Scientist: The target is indole-3-glycerol phosphate synthase (trpC) from Aeropyrum pernix: MRDSFLQKAIASAKDRTSLLEEIAGNCSPKPGRPSLSSSIREWVYRVGGAVIAEYKRCSPSAGAISTLDPVSYVQATRDASAAYSVLTEPNWFCGSIELIPYFARYKPVLAKDFIVSETQIRIAACMGASAALLIMEALTPRELQELAAAASRYGVEVLVETPDASHAVEASRLAPGSIIGVNSRDLKTLRVDYEAMLREVSKAREQLPGEVILVAESGIDSPDKALKAFKAGAQAILVGTAFMKNPQLREKILAELLQIP

The starting antibody Fv, with its heavy chain (HC) and light chain (LC) each numbered sequentially, is: VH: EVQLVQSGAEVKKPGESLKISCKGSGYSFTSYWIEWVRQMPGKGLEWMGEIDPSDSYTKYEKNFKGQVTISADKSISTAYLQWSSLKASDTAMYYCARGTYYDLSPKYAFDIWGQGTLVTVSS VL: EIVLTQSPGTLSLSPGERATLSCRSSQSLVHDDSNTYLHWYQQKPGQAPRLLIYKVSNRDSGIPDRFSGSGSGTDFTLTISRLEPEDFAVYYCMQSTHYPLTFGGGTKVEIK

Modelled complex:
């Protein structure tokens, strides 16, 4: 098998940095951005779990996923979604920072990109994002700490994406107060391992304080898989490709959650 | 325009060193792997190895590992194939090619080829 | 390592005829991502190879409609529906699903 997509995505993000600084200028984070963590906690309290709906037009493995526009996607998803994950990476995910405002007026937005500079975080907040993704496998421990600190200065929460429970625990120590994600898709091979993700979510739940929000990512394409992720200890699930192709799936997941005692 | 331009033909003696080059232009050099392919006189194509120019990660076909060195200088968009001591059996045409990597429609094919560098090793 | 066996070794045909080239793999070329990374190249004398078909059946940019690819798993075919004078060349299949990357031995398409 060929080597890592992640290495290519990081190099591209570094090349984009000088252009981003030109675009960013002196913009300031939008005031009044809602809290991603608070929205997740509210949904967990009310229905036992939270859904983060991802707007993703393309992916490296699938190519073009959907031509569904942002307004139509929001109309189909906002009533059952705690938050949006919005791809801003342009080359493989067909994303843009300009997509953020379409979602931010309705729900907290996680800006999803290969974040390697604090400029990316500031621009996302200028556009209305409430949180930014940090990929643990893309960053040294020092870089993760520095970017998390920068996010805090801009009033931006962090979701740290991790491959397993031991990294989830380390991420919580390196970036205190962050939301922790466990990804079922190996970013180097692009393979999905849903059963491994469930095991690692369960292990992470046992080792992390209860107040740490745990998100199960990728591979969730049915209500049964969503319920199993919540039972394993995730407070939120992040669903992308499945929602882009079947917006009604989120309603099915919510209906199942409401039936859990 | 997207292209790979290789260094010129070489005539060498056994035991001499050699470094041939492959310069990419018209695209983001660090976004694609560079592949090296040997074609011995009158023979087919043989994959020798590859390099990711973004971090210099290399992969070699087992019979070429330790026989050649693949390298890149991303600051000048150039990949290299190098021998420390040539043998007469190294006489061949050497191609570099752009190995596509993940994009919206990943190919993993060699979509752009250099013109080739003929290496002749004779006493 | 994956062996790609091309047949026939030489195909002698006249312009306007249909050419059918076979490539057989010693193992499945279906990647874990569900794609099949089997490709076809054309090489004319004194020239570098040129990509024709990638991932079994996709024509590269600028490749004429007369070239088509098909197959699955271990058995693959390149078809040239009506040979033009410029199509007389050597054709190679290549797989990039598994390390090491490997080429077939080639099929020479020549004028009868």
């Amino acid at each position: 098998m060929r080597d890592s997509f992640l290495q290519k995505a990081i190099a591209s993000a570094k090349d984009r940095t000088s252009l981003l600084e030109e675009i960013a200028g002196n913009c300031s984070p939008k005031p009044g951005r809602p809290s991603l963590s608070s929205s997740i906690r509210e949904w967990v309290y009310r229905v036992g779990g939270a859904v983060i709906a991802e707007y993703k037009r393309c992916s490296p493995s699938a190519g073009a996923i959907s031509t569904l526009d942002p307004v139509s996607y929001v109309q189909a998803t906002r009533d059952a979604s705690a938050a949006y994950s919005v791809l801003t990476e342009p080359n493989w995910f067909c994303g843009s920072i300009e997509l953020i405002p379409y979602f931010a007026r309705y729900k907290p937005v996680l800006a999803k990109d290969f974040i390697v500079s604090e400029t990316q975080i500031r621009i996302a907040a200028c556009m209305g994002a409430s949180a930014a993704l940090l990929i643990m496998e893309a960053l040294t421990p020092r870089e993760l700490q520095e970017l998390a600190a920068a996010a805090s200065r801009y009033g931006v929460e962090v979701l740290v994406e991790t491959p397993d429970a031991s990294h989830a625990v380390e991420a919580s120590r390196l970036a205190p107060g962050s939301i922790i994600g466990v990804n079922s898709r190996d970013l180097k091979t692009l393979r999905v391992d849903y059963e491994a993700m469930l095991r690692e979510v369960s292990k992470a739940r046992e080792q992390l304080p209860g107040e740490v929000i745990l998100v199960a990512e990728s591979g969730i394409d049915s209500p049964d898989k969503a319920l199993k992720a919540f039972k394993a200890g995730a407070q939120a699930i992040l669903v992308g490709t499945a929602f882009m192709k079947n917006p009604q799936l989120r309603e099915k997941i919510l209906a199942e959650l409401l039936q859990i005692p | 325009e997207v292209q790979l331009v290789q260094s010129g033909a070489e005539v060498k003696k056994p035991g001499e060193s050699l470094k041939i080059s492959c310069k990419g232009s018209g695209y983001s050099f660090t976004s694609y792997w560079i592949e090296w392919v040997r074609q011995m006189p009158g023979k087919g194509l043989e994959w020798m190895g590859e390099i990711d120019p973004s971090d210099s990660y290399t992969k070699y076909e087992k019979n070429f590992k330790g026989q050649v060195t693949i390298s890149a200088d991303k600051s000048i968009s150039t990949a290299y194939l190098q021998w420390s001591s040539l043998k007469a059996s190294d006489t061949a045409m050497y191609y570099c090619a752009r190995g596509t990597y993940y994009d919206l429609s990943p190919k993993y094919a060699f979509d752009i080829w250099g013109q080739g560098t003929l290496v002749t090793v004779s006493s | 390592e994956i062996v790609l066996t091309q047949s026939p070794g030489t195909l002698s045909l006249s312009p306007g005829e249909r050419a059918t080239l076979s490539c057989r793999s010693s193992q499945s070329l279906v990647h874990d991502d569900s794609n099949t990374y089997l490709h076809w190249y054309q090489q004319k004398p004194g020239q570098a190879p040129r990509l024709l078909i990638y991932k079994v059946s996709n024509r590269d940019s600028g490749i004429p409609d007369r070239f088509s690819g098909s197959g699955s798993g271990t058995d693959f075919t390149l078809t040239i529906s009506r040979l033009e004078p410029e199509d007389f060349a050597v054709y190679y299949c290549m797989q990039s699903t598994h390390y090491p990357l490997t080429f077939g031995g080639g099929t020479k398409v020549e004028i009868k």

All structures and binding outcomes here are computed predictions, not measurements.

Briefly, what does HC Y102W with LC S96G/Y99W do for binding?

Colleague: It has no predicted effect. The mutations enlarge aromatic rings in CDR-H3 and CDR-L3 and remove a small CDR-L3 side chain. Neither this mutant nor the starting design can be placed reliably on the target, so there are no contacts to compare, and we keep the start.

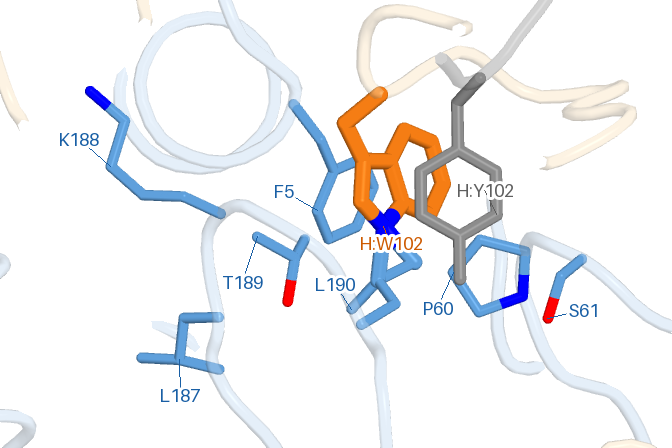
HC Y102W, with the old side chain overlaid in gray, the new one in orange, and target residues including Phe5, Pro60 and Leu190 in blue. In every panel, a dashed line is a polar contact in that particular model; the description keeps to bonds found in a majority of the models.

Scientist: Would HC Y57H with LC S96Q be a gain or a loss?

Colleague: Neither one, as modelled. A smaller, more polar ring in CDR-H2 and a longer amide in CDR-L3 leave the antibody as poor as the start, with no dependable position on the target.

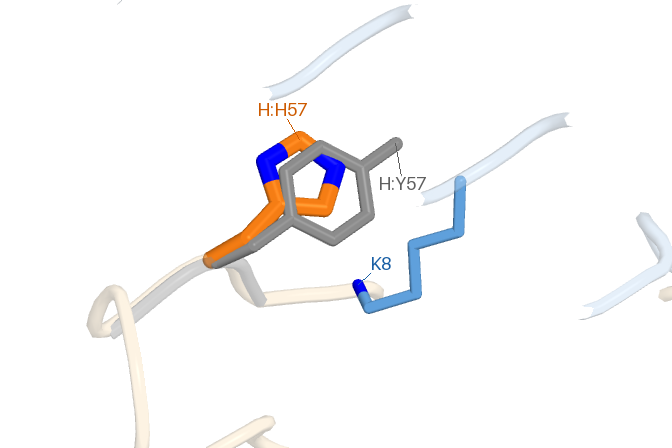
HC Y57H, shown with target Lys8.

Scientist: Tighter or looser binding after HC D52Y/Y102W with LC S96D?

Colleague: Neither, really, in the prediction. CDR-H2 trades an acid for a ring, CDR-H3 gets a larger ring and CDR-L3 gains an acid, but no clear binding mode emerges.

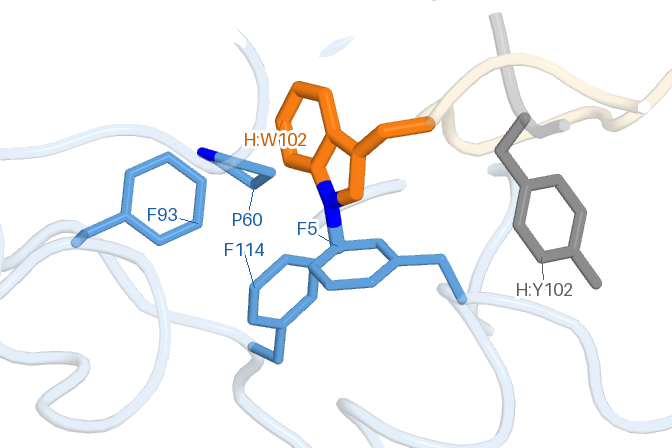
HC Y102W with target Phe5, Pro60, Phe93 and Phe114.

Scientist: Characterise the binding outcome of HC S54F/D55L with LC Y99P.

Colleague: Predicted binding is unchanged. CDR-H2 becomes more hydrophobic and proline restricts the CDR-L3 backbone, yet the placement stays uncertain. The start remains the best design so far.

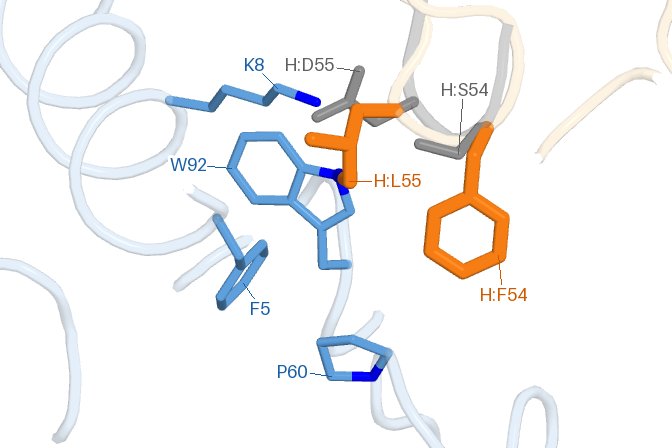
HC S54F/D55L with target Phe5, Lys8, Pro60 and Trp92.

Scientist: How would HC Y102F with LC V30Y/S96G change engagement with the target?

Colleague: It leaves modelled engagement unchanged. Removing hydroxyls from CDR-H3 and CDR-L3 while adding a ring to CDR-L1 yields no trustworthy interface.

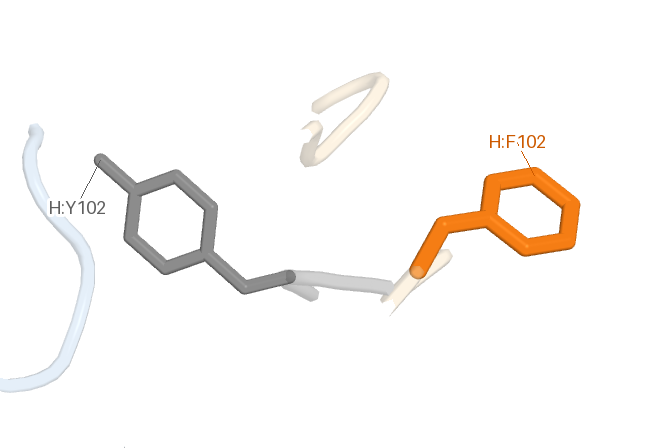
HC Y102F, with no target residue close enough to draw.

Scientist: Briefly, HC Y102W/D103E with LC S96D, and binding?

Colleague: No effect is predicted. With a larger ring and a longer acid in CDR-H3, and a new acid in CDR-L3, the antibody still has no settled position. Although it fares as poorly as the start, this mutant is carried forward as the best design so far.

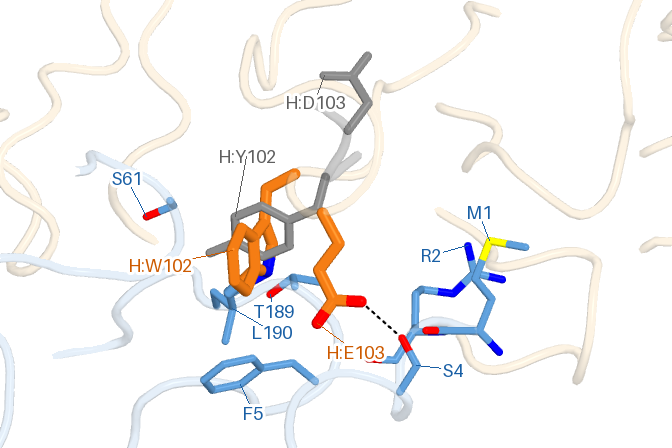
HC Y102W/D103E with target residues including Met1, Arg2, Phe5 and Leu190.

Scientist: Would LC S34E/D96G be a gain or a loss?

Colleague: Neither, by prediction. An acid appears in CDR-L1 and another leaves CDR-L3, without producing any reliable contacts. The mutant is set aside.

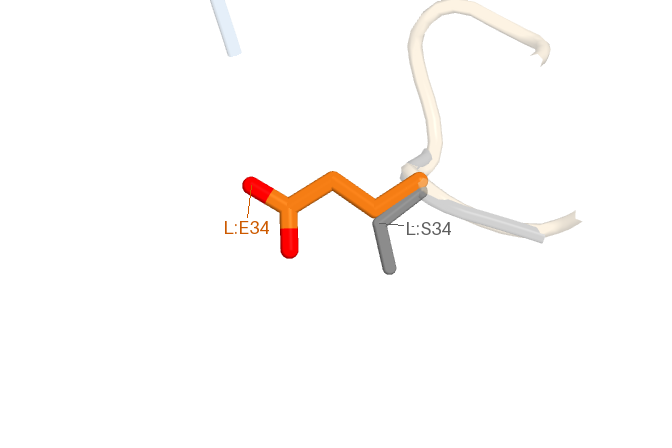
LC S34E, with no target residue within drawing range.

Scientist: Tighter or looser after HC T30E?

Colleague: Neither is expected. Extra negative charge in CDR-H1 leaves the docking unresolved, so HC Thr30 stays.

Scientist: Characterise the outcome of LC D96G/T97Y.

Colleague: Improved predicted binding, making this the best design so far. Where there was no credible interface, CDR-L3 now lies along a target loop. The backbone of LC Gly96 hydrogen-bonds to target Arg191. LC Tyr97 hydrogen-bonds to target Arg185 and the backbone of target Leu190, and rests against target Val192, with which it also forms a backbone-to-backbone hydrogen bond.

Glycine may let the loop approach closely, while tyrosine offers reach and surface that threonine lacks. LC D96G did not help alongside LC S34E, which suggests the tyrosine matters, but the pair may be needed together.

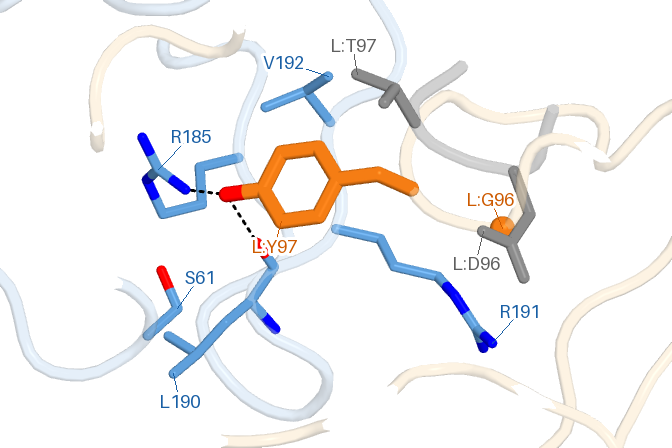
LC D96G/T97Y with target Ser61, Arg185, Leu190, Arg191 and Val192.

Scientist: How would HC E103D/L104Y with LC Y97S change engagement?

Colleague: It probably weakens predicted engagement, and is not kept. Beforehand, HC Glu103 has no consistent partner, HC Leu104 lies against target Trp92, and LC Tyr97 holds the loop around target Val192. Afterwards the placement is uncertain. Serine is plausibly too short to replace tyrosine, though the bulkier CDR-H3 could also contribute.

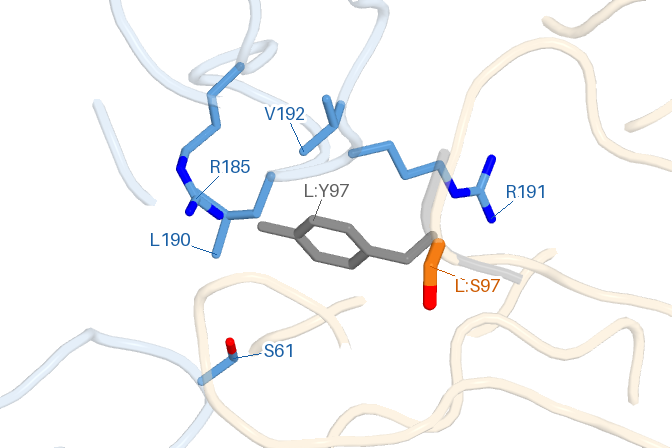
LC Y97S with target residues including Arg185, Leu190 and Val192.

Scientist: Briefly, what does HC P106Y with LC H31W/Y99Q do for binding?

Colleague: It impairs it severely in the prediction, and the defined binding mode disappears. In the best design so far, HC Pro106 only grazes target Ser61, as LC His31 does target Arg185 and Thr241. LC Tyr99 does more, hydrogen-bonding to target Thr189, lying along target Arg191, Val192 and Asp193, and pairing backbones with that valine. Losing this ring is a likely cost, but the larger rings in CDR-H3 and CDR-L1 may share the blame.

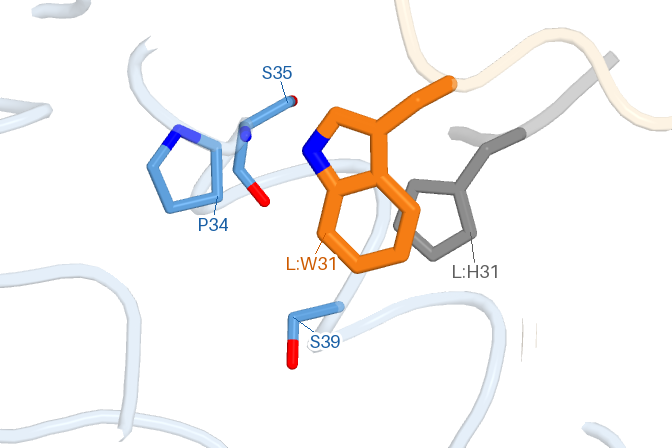
LC H31W with target Pro34, Ser35 and Ser39.

Scientist: Would HC S54Y/E103D with LC Y97D be a gain or a loss?

Colleague: A large predicted loss, so it is dropped. Before the change, HC Ser54 just brushes target Arg2 and HC Glu103 has no steady contact, whereas LC Tyr97 is closely engaged. The mutant cannot be placed reliably. Aspartate might seem suited to target Arg185, but like serine it lacks tyrosine's reach and flat surface. That fits both replacements, although neither occurs alone.

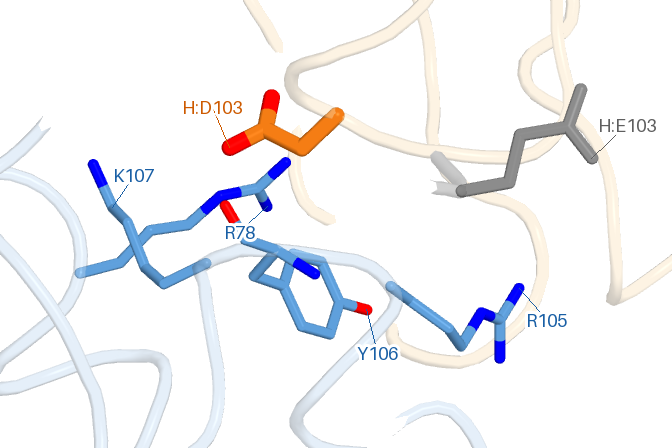
HC E103D with target Arg78, Arg105, Tyr106 and Lys107.

Scientist: Tighter or looser after HC S54D/E103D with LC H31F?

Colleague: Tighter, as computed, and this becomes the best design so far. HC Asp54 adds a faint contact with target Met1 to the one with Arg2. HC Asp103, the starting residue restored, has no regular partner either. LC Phe31 skims target Thr241 and loses histidine's slight contact with target Arg185.

Elsewhere, HC Trp102 settles against target Arg2, and HC Leu104 against target Phe5. CDR-H3 may sit better by the target's N-terminus, but the mutated residues' own contacts do not explain the gain.

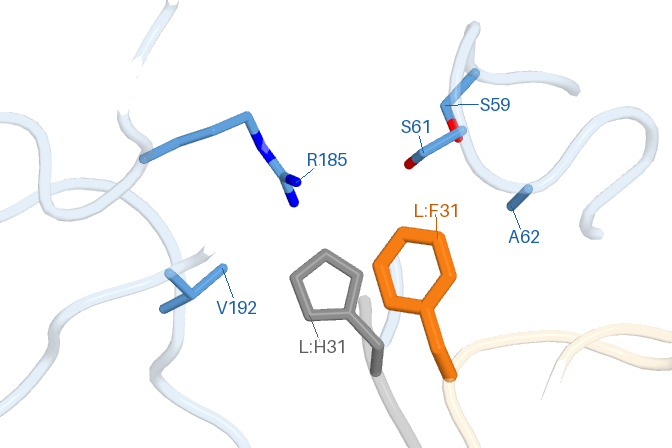
LC H31F with target Ser59, Ser61, Ala62, Arg185 and Val192.

Scientist: Characterise the outcome of the reversal, LC F31H.

Colleague: Essentially unchanged binding is predicted, and LC Phe31 stays. Histidine trades a light touch on target Thr241 for others on Ser61, Arg185 and Leu190. Other contacts reshuffle: HC Trp102 takes over target Phe5 from HC Leu104, and LC Tyr37 loses its hydrogen bond to the target Ser61 backbone. Since the reversal costs so little, the previous gain probably comes from one or both HC mutations.

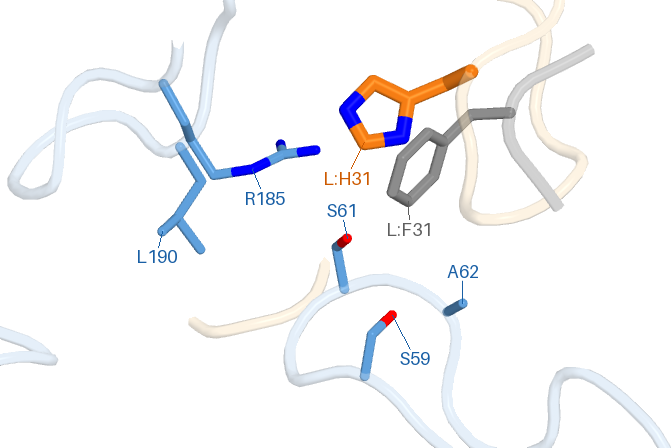
LC F31H with target Ser59, Ser61, Ala62, Arg185 and Leu190.

Scientist: How would HC K107Q with LC D33E/N35Y change engagement?

Colleague: It strengthens modelled engagement and becomes the best design so far. In CDR-H3, HC Lys107 has no stable contact, but glutamine hydrogen-bonds to the target Ser61 backbone. In CDR-L1, LC Asp33 only grazes target Ile65 and Lys245. The longer glutamate forms a salt bridge with target Arg185, hydrogen-bonds to target Ser59 and Ser61, and lies against target Ala62, bonding to its backbone. Its own backbone bonds to target Lys245. LC Tyr35 also covers target Ala62, which asparagine hardly reached.

Meanwhile HC Trp102 moves from target Arg2 onto Phe5, Pro60 and Ser61, and HC Leu104 leaves target Phe5 and Trp92. The small residues around target Ser61 plausibly leave their backbone accessible to long polar side chains, but no single mutation can take the credit.

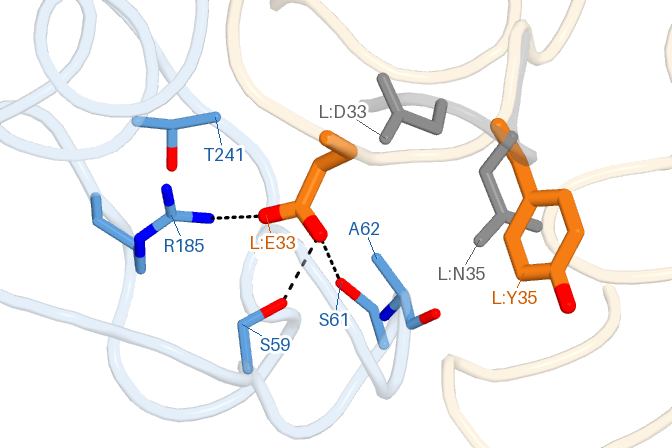
LC D33E/N35Y with target Ser59, Ser61, Ala62, Arg185 and Thr241.

Scientist: Briefly, LC F31Y and binding?

Colleague: No real effect is expected, so it is not adopted. LC Phe31 now rests on target Gly219 and Asp221. Tyrosine instead meets target Ile220, Asp221, Ala242 and Leu249, and hydrogen-bonds to that aspartate's backbone. The new bond may merely repay the cost of taking a hydroxyl out of water.

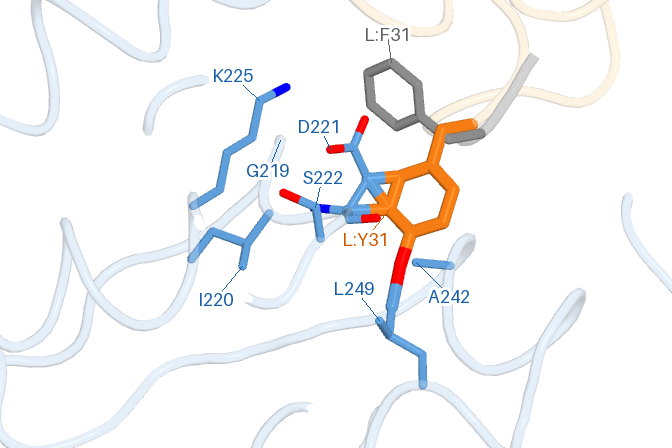
LC F31Y with target residues including Gly219, Ile220, Asp221, Ala242 and Leu249.

Scientist: Would LC E33Q be a gain or a loss?

Colleague: Neither one, by prediction, and LC Glu33 stays. The neutral amide gives up glutamate's salt bridge and hydrogen bonds and leans on target Ala242. LC Phe31 shifts from target Gly219 and Asp221 to Ser59 and Ala62, and LC Asp32 gains a salt bridge with target Lys56. That rearrangement may compensate, so the charge at LC position 33 seems dispensable despite its contacts.

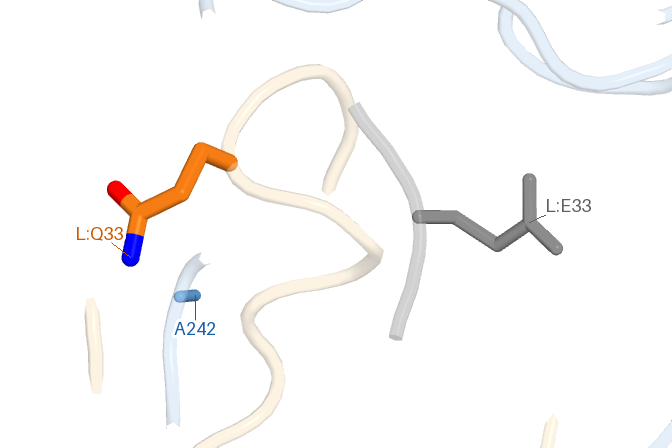
LC E33Q with target Ala242.

Scientist: Tighter or looser after LC Q27Y?

Colleague: Neither, really, as modelled. In CDR-L1, glutamine's hydrogen bond to Lys225, on a target helix, gives way to a ring lying against that lysine. The LC gains hydrogen bonds to target Thr241 and Lys245, while HC Trp33 and HC Asp52 lose hold of target Lys188. These changes may cancel, and LC Gln27 is retained.

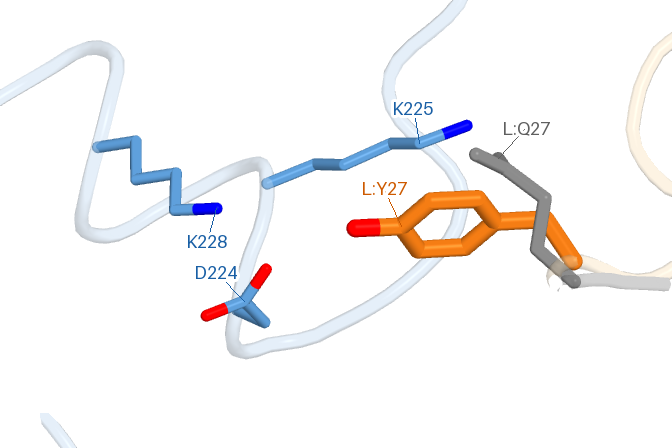
LC Q27Y with target Asp224, Lys225 and Lys228.

Scientist: Characterise the outcome of LC V30E/F31Y/S34G.

Colleague: Impaired predicted binding, so these CDR-L1 mutations are not kept. LC Glu30, like valine, scarcely reaches target Lys245. LC Tyr31 leaves target Gly219, lies against Asp221, Ala242, Lys245 and Asn246, and hydrogen-bonds to the last. LC Gly34 loses serine's hydrogen bond to the target Ala64 backbone, keeping only glancing contacts. HC Trp102 also slips from target Phe5 and Pro60 to Arg2 and Asp3.

LC F31Y alone is neutral, so the loss may reflect the missing serine bond, a floppier loop, the added acid or their combination.

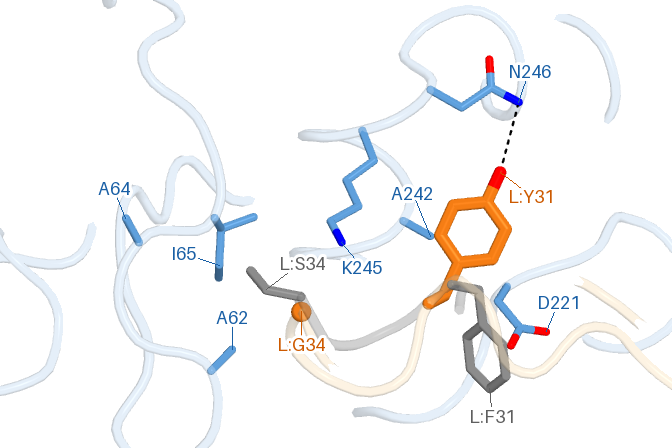
LC F31Y/S34G with target residues including Ala64, Asp221, Lys245 and Asn246.

Scientist: Which design is best overall?

Colleague: The one carrying HC S54D/Y102W/K107Q and LC H31F/D33E/N35Y/S96G/T97Y. It is predicted to bind far better than the start, with moderate confidence in its interface. Its sequence is: VH: EVQLVQSGAEVKKPGESLKISCKGSGYSFTSYWIEWVRQMPGKGLEWMGEIDPDDSYTKYEKNFKGQVTISADKSISTAYLQWSSLKASDTAMYYCARGTYWDLSPQYAFDIWGQGTLVTVSS VL: EIVLTQSPGTLSLSPGERATLSCRSSQSLVFDESYTYLHWYQQKPGQAPRLLIYKVSNRDSGIPDRFSGSGSGTDFTLTISRLEPEDFAVYYCMQGYHYPLTFGGGTKVEIK

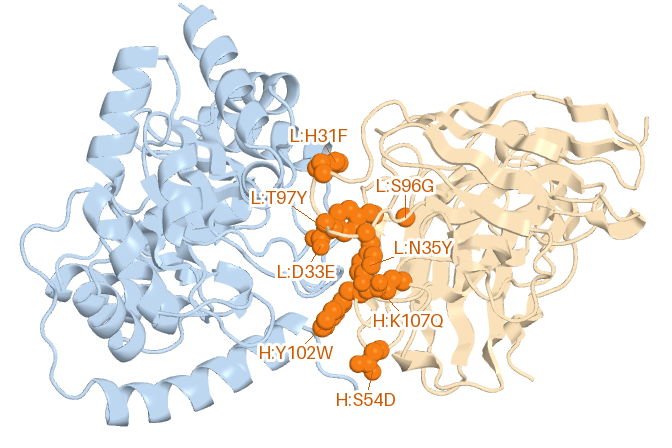
The whole final complex, with the target pale blue, the binder pale orange, and side chains that differ from the start as orange spheres.

Scientist: What does this target want from a binder?

Colleague: Above all, the predictions favor a CDR-L3 that fits the target loop from Arg185 to Asp193. LC Gly96 bonds through its backbone, while LC Tyr97 and Tyr99 combine ring contacts with hydrogen bonds. Acids meet that loop's positive charges: HC Glu50 pairs with target Arg191, HC Asp52 and Asp55 with target Lys188, and LC Asp32 with target Arg185, though none is tested alone.

They also favor a large aromatic at HC position 102, against target Phe5, Pro60, Trp92 and Leu190, although tryptophan there does not establish an interface before the LC D96G/T97Y pair arrives. The target loop from Ser59 to Ala64 suits hydrogen-bonding partners such as HC Gln107 and LC Glu33, Ser34 and Tyr37, with the LC Tyr35 ring over target Ala62.

LC positions 27, 31 and 33 tolerate the single mutations tried, and extra contacts there need not improve predicted binding. The predictions argue against combinations that replace LC Tyr97 or Tyr99 with smaller polar residues, or that remove LC Ser34 while adding an acid at LC position 30.